The target was a bacterial integrase catalytic domain-containing protein, possibly a single domain of the full chain.

Target sequence: MKQRITELYHPHKRWLTDITEFKVGDNKLYLSPILDCYNNEIVSYTLSRRPTYDLVSKMLDDALAKTKACRDKALMLHSDQGWHYQMRQFGQVLKQHGIKQSMSRKGNCLDNALMEGFFGTLKCETIYIEKPQTIEDLEQQIHEYIHYYNNERIQMKLKGLSPVQYRTQSLG

Starting minibinder, 76 residues: SSEEEKLIFNRMLKVFKERSGIPAKEIREAVKDEKKFKETQKRLKEMRKKSSRRLKFILRNNIEVLEDMKEIVRNQ

Predicted starting complex, target first:
């Protein structure tokens, strides 16, 4: 039956997370964002030169702080089966905040396509247009891009609005 | 709905015009004529080469927005 259709159309009901890497010379940079399936908004993210647990823990802490008053009681965070998400501490923080954890094999569902789409769009609109010279340049580029993406980048599926515009206008 | 698509089109057109500086009349013609569409895409790519990093993001998105507006028109 079509139960809870209205609950599928509000923010902070289903989150995605995944990690992508970038390469500048011999150096690597890792990006770990949380994407809200409601409006494709990047809720939080961490950039790190090392793929440590902090890459995902800082991201999660930031997302929780930002959404304390507005998370859905049935919020689910979806990821692949990467070791970061299998860490006991990660699951415990989610459980402490009443967040359901879902893990799947990479490429198994439409939700993976949303995150892959974001990573592809980010790369096409940054590094494929202006190749970064240093890791610091790349970090600056990504910080600037995500702010622009959330606040200014319009999308037809968001009715010609940016993610933040869609969230704030649709909810009143 | 046709009214919702018109609203979305006009919203995207306003943003595209403001960010690219291309007049609305020219944009409307470009989404209806494949030759003008290709010329407009080329123009956006050239503008992007000389732009600041932030404007490069915006102009790349405008290429996608132009394709989206074309799709709305072709479905009418």
């Amino acid at each position: 039956m079509k139960q809870r259709i209205t609950e599928l159309y509000h923010p902070h009901k289903r989150w995605l997370t995944d990690i992508t890497e970038f390469k500048v010379g011999d150096n690597k940079l890792y990006l770990s964002p949380i994407l809200d399936c409601y409006n494709n908004e990047i809720v939080s993210y961490t950039l790190s030169r090392r793929p440590t647990y902090d890459l995902v823990s800082k991201m999660l802490d930031d997302a929780l702080a930002k959404t304390k008053a507005c998370r859905d009681k049935a919020l689910m965070l979806h990821s692949d089966q990467g070791w970061h998400y299998q860490m006991r501490q990660f699951g415990q923080v989610l459980k402490q905040h009443g967040i359901k954890q879902s893990m799947s094999r990479k490429g198994n569902c439409l939700d993976n396509a949303l995150m892959e789409g974001f990573f592809g769009t980010l790369k096409c609109e940054t590094i494929y247009i202006e190749k970064p010279q240093t890791i610091e340049d790349l970090e600056q580029q990504i910080h600037e891009y995500i702010h622009y993406y959330n606040n200014e980048r319009i999308q037809m599926k968001l009715k010609g609005l940016s993610p933040v515009q869609y969230r704030t206008q649709s909810l009143g | 709905s046709s009214e919702e698509e018109k609203l979305i089109f006009n919203r995207m057109l306003k943003v595209f015009k403001e960010r690219s500086g291309i007049p609305a009349k020219e944009i409307r013609e470009a989404v209806k004529d494949e030759k003008k569409f290709k010329e407009t895409q080329k123009r956006l790519k050239e503008m992007r080469k000389k732009s600041s990093r932030r404007l490069k993001f915006i102009l790349r998105n405008n290429i996608e927005v132009l394709e989206d507006m074309k799709e709305i028109v072709r479905n009418q």

The site on the target combined a helical face, carrying Glu125, Ile129, Asp137, Glu144, Tyr145 and Tyr148, with a loop running from Arg153 to Leu161. The binder's helix 1 lay against the loop, while its helix 4 spanned both regions. All structures and changes in binding described here came from computation, and none was measured.

## Round 1: R11D

The mutation R11D was predicted to impair binding severely. In binder helix 1, Arg11 had donated a hydrogen bond to the backbone of target Lys159 and rested against Gly160 and Leu161. Aspartate is shorter, oppositely charged and unable to donate that bond, which may explain the loss. The variant could not be placed reliably on the target, so its contacts were unknown. The starting design remained the template, the best design so far and the basis for further mutations.

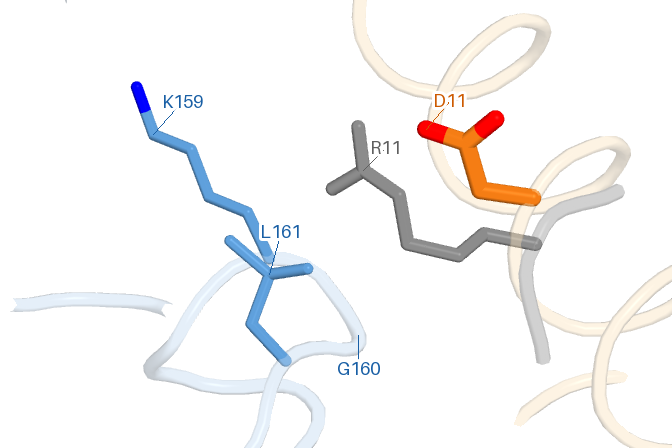
R11D, with the old side chain in gray, the new one in orange, and target Lys159, Gly160 and Leu161 in blue. In every panel, a dashed line is a polar contact in that particular model; the text follows the consensus of the predictions, so the two can differ.

## Round 2: R54H and K56R

Together, R54H and K56R in helix 4 were predicted to improve binding greatly. Binder Arg54 had formed a salt bridge with target Glu152, whereas His54 hydrogen-bonded to that glutamate and lay against it. Binder Lys56 had touched target Ile129, whereas Arg56 paired its guanidinium group with Glu130.

Elsewhere, binder Ile58 gained contact with target Glu152, and binder Asn61 moved its hydrogen bond from target Tyr148 to the Ile154 backbone. Binder Met12 and Arg48 lost touch with target Ile154 and Ile129, respectively. Helix 4 may have fitted the acidic surface better, but neither mutation could be credited alone. Both entered the template.

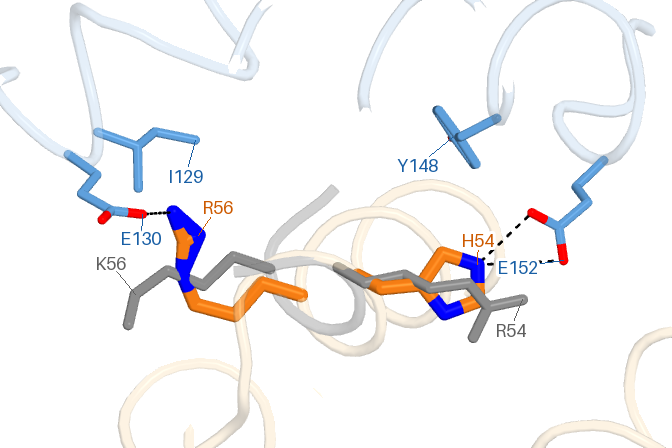
R54H and K56R with target Ile129, Glu130, Tyr148 and Glu152.

## Round 3: M12Y and N61L

The pairing of M12Y in helix 1 with N61L in helix 4 was predicted to be very harmful. Binder Tyr12 kept methionine's contacts with target Met156 and Gly160, adding Ile154 and a hydrogen bond to the Met156 backbone. Binder Leu61 lay against target Arg153 and Ile154, but its hydrocarbon side chain could not reproduce asparagine's bond to the Ile154 backbone.

Binder Arg53 also lost its salt bridge to target Glu144, and binder His54 came away from target Glu152. These polar losses may have outweighed the added packing, though the blame could not be divided between the mutations. Neither was kept.

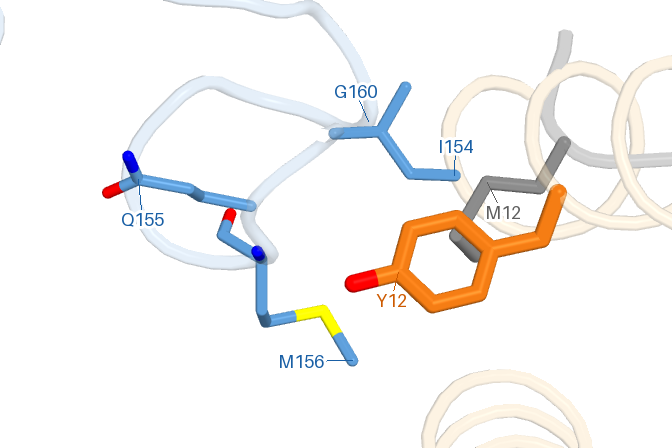
M12Y with target Ile154, Gln155, Met156 and Gly160.

## Round 4: I58L

I58L was predicted to improve binding and was carried forward. At this helix 4 position, leucine touched the same target residues as isoleucine, Tyr148 and Glu152. Binder Met12 regained target Ile154, while binder Arg11 lost contact with target Gly160. Leucine branches farther from the backbone and generally suits helices better, which may have helped, but the contacts offered no clear explanation.

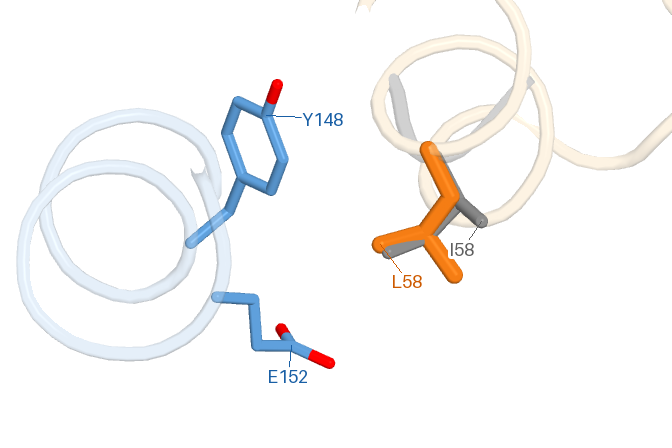
I58L beside target Tyr148 and Glu152.

## Round 5: M12L and R56K

Combining M12L with R56K left predicted binding about the same. Binder Leu12 retained methionine's contact with target Met156 but not with Ile154, and binder Lys56 held no lasting contact in place of the salt bridge to target Glu130. Binder Asn61 added packing against target Ile154, while binder Ile72 parted from target Met156. The lost contacts appeared dispensable in this combination, and the template stayed as it was.

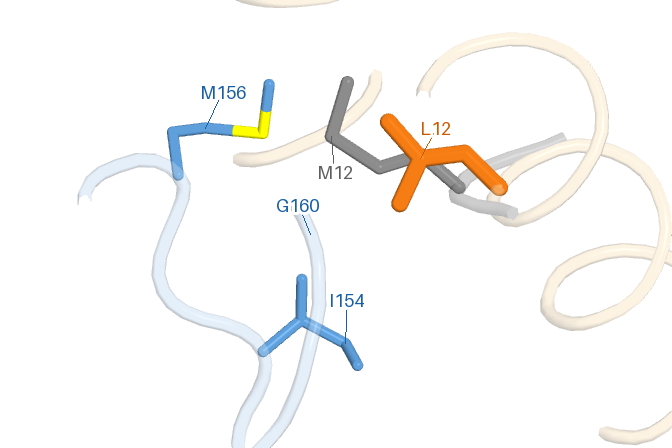
M12L with target Ile154, Met156 and Gly160.

## Round 6: R56I

R56I was predicted to be harmful and was dropped. Binder Ile56 lost arginine's salt bridge to target Glu130 and found no stable partner. Binder Arg60 also stopped packing against target Glu125, although binder Arg11 recovered target Gly160. Since lysine had been tolerated in round 5 without a lasting bridge, positive charge near this acidic patch may have mattered more than the particular ion pair.

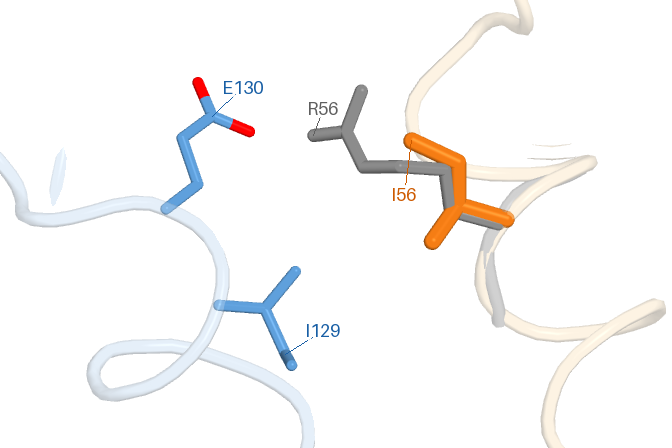
R56I with target Ile129 and Glu130.

## Round 7: R11D

Made on the current template, R11D was predicted to impair binding. Binder Asp11 had no persistent contact, whereas arginine had bonded to the backbone of target Lys159 and leaned on Leu161. No other contacts changed, suggesting a local cause: a short carboxylate can neither stretch along the loop nor donate to a backbone carbonyl. The template kept Arg11.

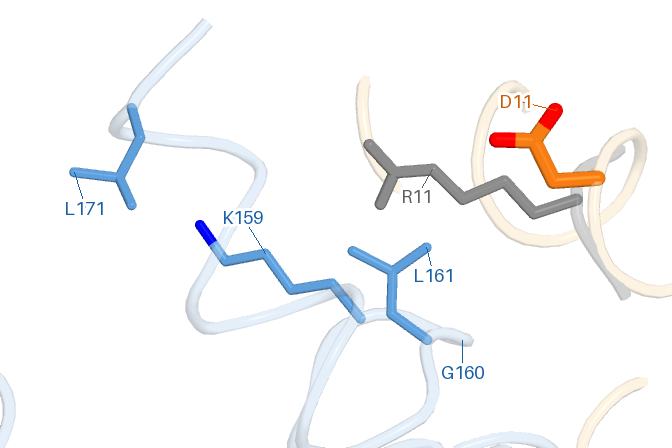
R11D with target Lys159, Gly160, Leu161 and Leu171.

## Round 8: R19L

The helix 1 mutation R19L was predicted to impair binding sharply. Binder Arg19 had hydrogen-bonded to the backbone of target Glu152, and Leu19 offered no steady contact in return. Binder His54 also lost its packing against that glutamate. The long, polar arginine probably helped secure a spot where both binder helices met the target, and it stayed in the template.

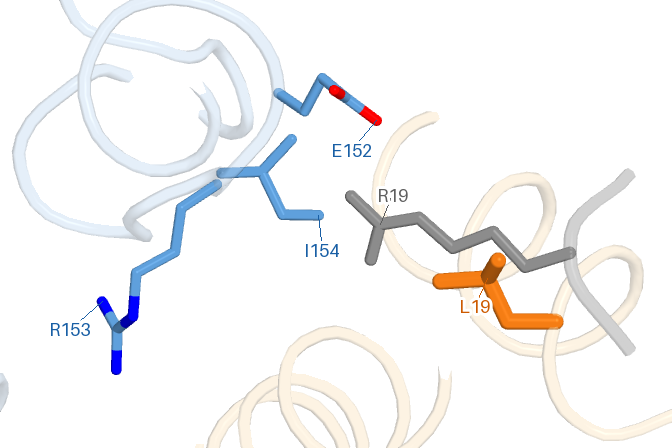
R19L with target Glu152, Arg153 and Ile154.

## Round 9: R60A and D68E

R60A and D68E, both in helix 4, were predicted to be harmless but brought no gain. Binder Ala60 still touched target Glu125 without arginine's salt bridge, and binder Glu68 rested on target Met156 as aspartate had. Binder Arg11, Arg48 and Arg56 gained packing against target Gly160, Ile129 and Glu130, respectively, perhaps offsetting the missing bridge. The pair was not adopted.

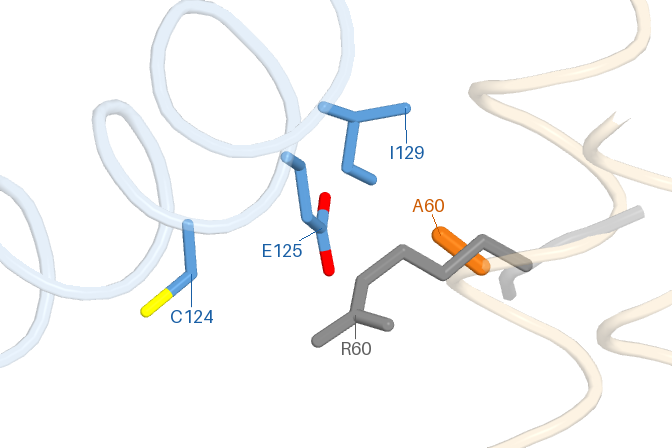
R60A with target Cys124, Glu125 and Ile129.

## Round 10: R60S

R60S was predicted to be helpful, and the variant became the template. Binder Ser60 stayed against target Glu125 while giving up the salt bridge. Binder Arg11 picked up target Gly160, and binder Arg48 picked up target Ile129.

A small polar residue may have suited this spot better than bulky arginine. However, alanine had given similar contacts without a benefit when paired with D68E, so the contacts alone did not explain serine's advantage.

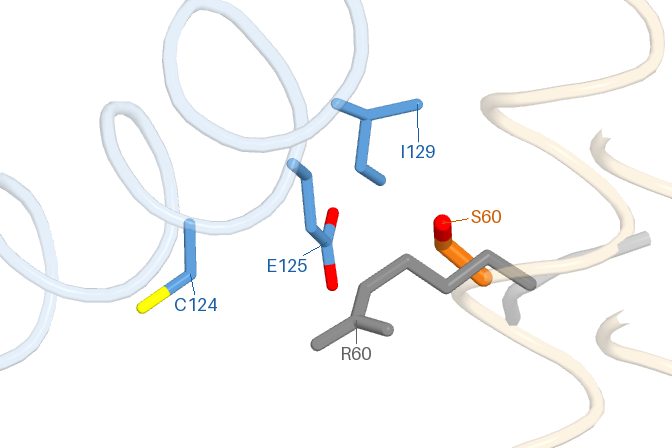
R60S with target Cys124, Glu125 and Ile129.

## Round 11: L7E and R56K

With L7E and R56K, binding was predicted to be essentially unchanged. Position 7 in binder helix 1 made no sustained contact as either leucine or glutamate. Binder Lys56 only grazed target Ile129 and Glu130, replacing arginine's packing and salt bridge at Glu130, and binder Leu58 lost target Glu152. This again suggested that either positive side chain could serve at position 56. The template was retained.

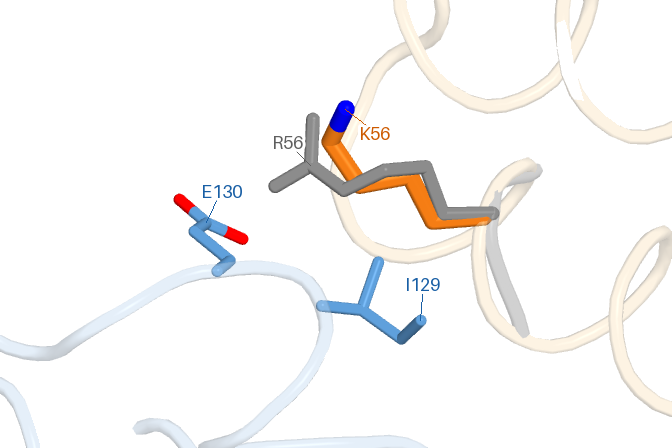
R56K with target Ile129 and Glu130.

## Round 12: R11E and D68S

R11E with D68S was predicted to be strongly harmful, and both were discarded. Binder Glu11 lost arginine's hydrogen bond to the target Lys159 backbone, along with its packing against Gly160 and Leu161. Binder Ser68 preserved the contact with target Met156, while binder Leu58 slipped off target Glu152. The R11D results made the charge reversal the likelier cause, although D68S was not tested alone.

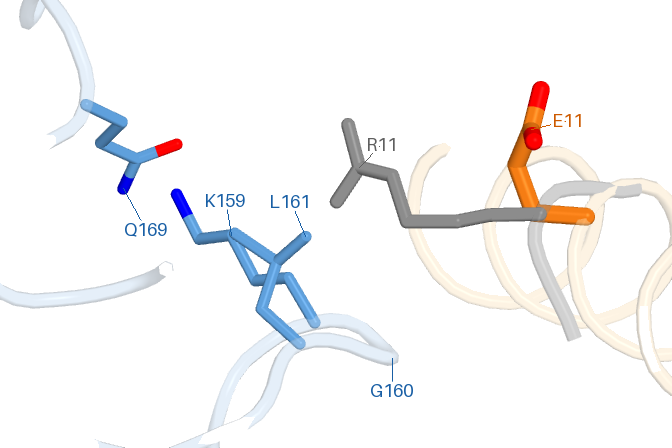
R11E with target Lys159, Gly160, Leu161 and Gln169.

## Round 13: V15S

V15S in helix 1 was predicted to be neutral. Binder Val15 had made a hydrophobic contact with target Ile154, which the smaller, polar serine merely brushed. Binder Leu58 also lost contact with target Glu152. Valine's packing apparently contributed little, perhaps because binder Met12 and Val65 also covered that isoleucine. The template did not change.

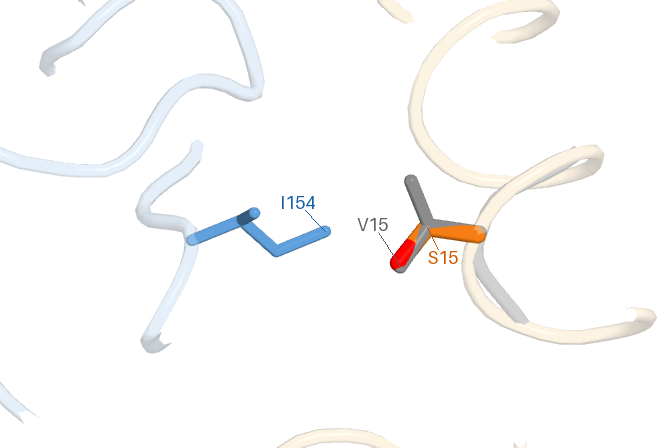
V15S beside target Ile154.

## Round 14: R11K and E64R

The double mutation R11K and E64R had little effect on predicted binding and was not kept. Binder Lys11 lost the bond to the target Lys159 backbone but still lay along Gly160 and Leu161, suggesting that a long, positive side chain could suffice. Binder Met12 lost target Gly160.

In binder helix 4, Glu64 had formed a salt bridge with target Arg153 while sitting near the like charge of target Glu125. Arg64 only skimmed the target arginine. Removing an attraction and a repulsion together may have balanced out, though the two mutations could also have offset each other.

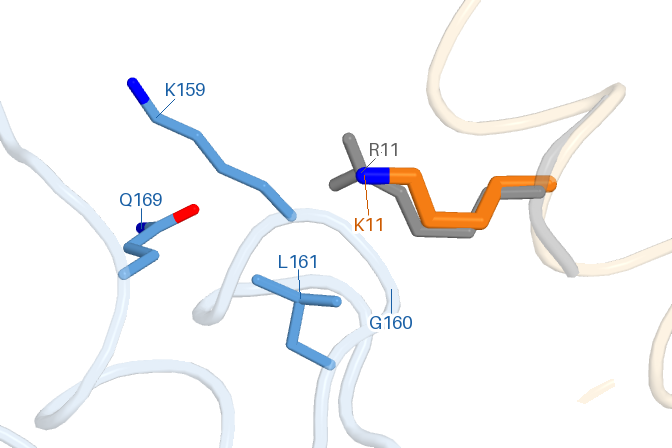
R11K with target Lys159, Gly160, Leu161 and Gln169.

## Round 15: R48G

R48G in helix 3 was predicted to be harmless, with no advantage over the template, which stood. Removing the side chain ended its contact with target Ile129. Binder Arg56 then settled against that isoleucine and hydrogen-bonded to the backbone of target Glu125, possibly compensating.

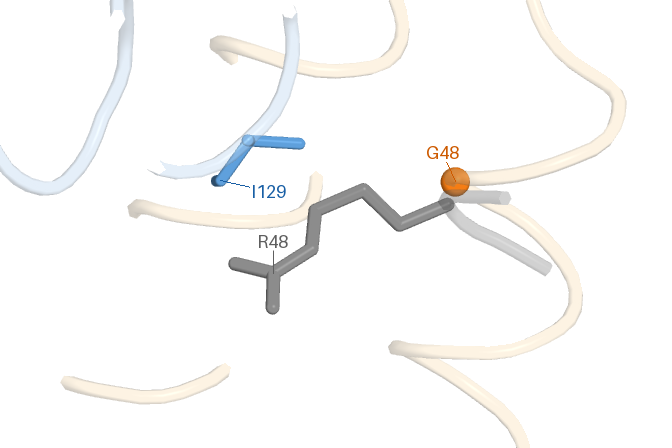
R48G with target Ile129.

## Round 16: S1Q

S1Q was predicted neither to improve nor to impair binding. Neither serine nor glutamine engaged the target steadily from the loop at the binder's amino terminus, consistent with a position outside the interface. The template kept Ser1.

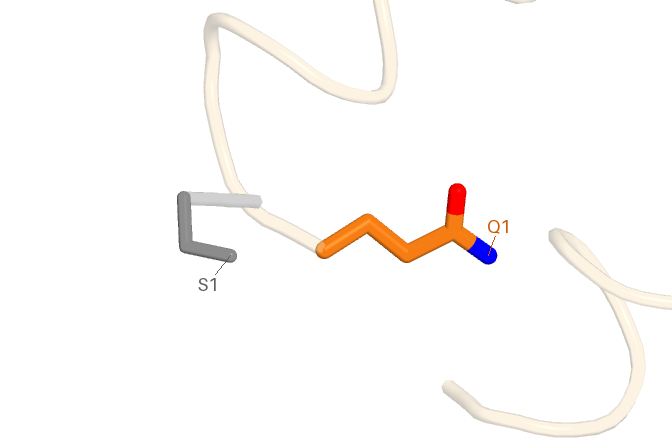
S1Q, with the old binder laid onto the new pose and no target residue near enough to draw.

## Round 17: R48V

R48V made no appreciable difference to predicted binding and was left out. Binder Val48 touched target Ile129 as arginine had, while binder His54 lost its packing against target Glu152. Taken with the glycine variant, this suggested that position 48 needed neither charge nor length.

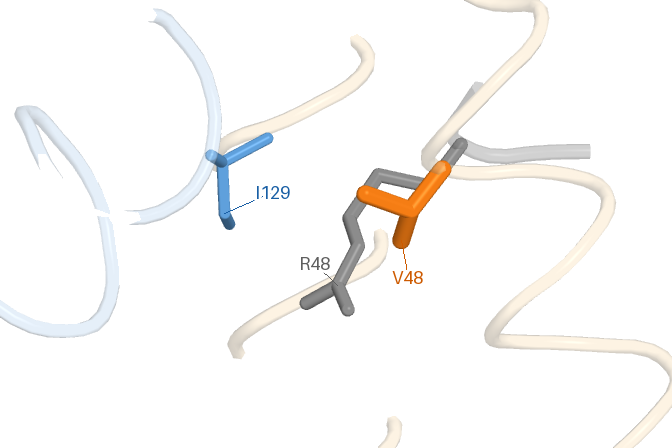
R48V beside target Ile129.

## The final design and its interface

The best design overall was the template from round 10, carrying R54H, K56R, I58L and R60S. It was predicted to bind far better than the starting design, and its interface was modelled with confidence.

Final sequence: SSEEEKLIFNRMLKVFKERSGIPAKEIREAVKDEKKFKETQKRLKEMRKKSSRHLRFLLSNNIEVLEDMKEIVRNQ

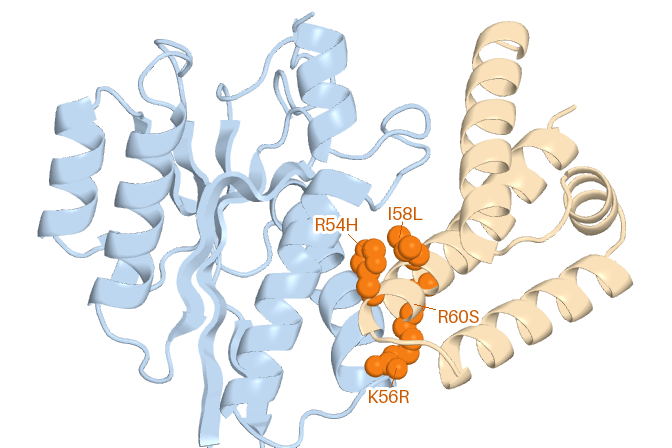
The final complex, with the target pale blue, the binder pale orange, and the side chains that differ from the start as orange spheres.

On binder helix 1, the predictions favored long, positive side chains: Arg11 along the target's Lys159 to Leu161 segment, and Arg19 reaching the backbone of target Glu152. Lysine was tolerated at position 11 in a paired mutation.

On helix 4, they favored His54 at target Glu152 together with a positive residue 56 near target Glu130, leucine at 58 against target Tyr148, and a small serine at 60 beside target Glu125. Binder Asn61 supplied a hydrogen bond to the target Ile154 backbone. Binder Arg53 bridged target Glu130, Asp137 and Glu144, and binder Phe57 nestled among target Thr126, Glu144, Tyr145 and Tyr148. Those two looked central in the model but were never varied.

Binder positions 1, 7, 15 and 48 accepted the substitutions tried. The predictions argued against an acidic residue at 11, an aliphatic replacement for the positive charge at 19 or 56, and the combination of Tyr12 with Leu61.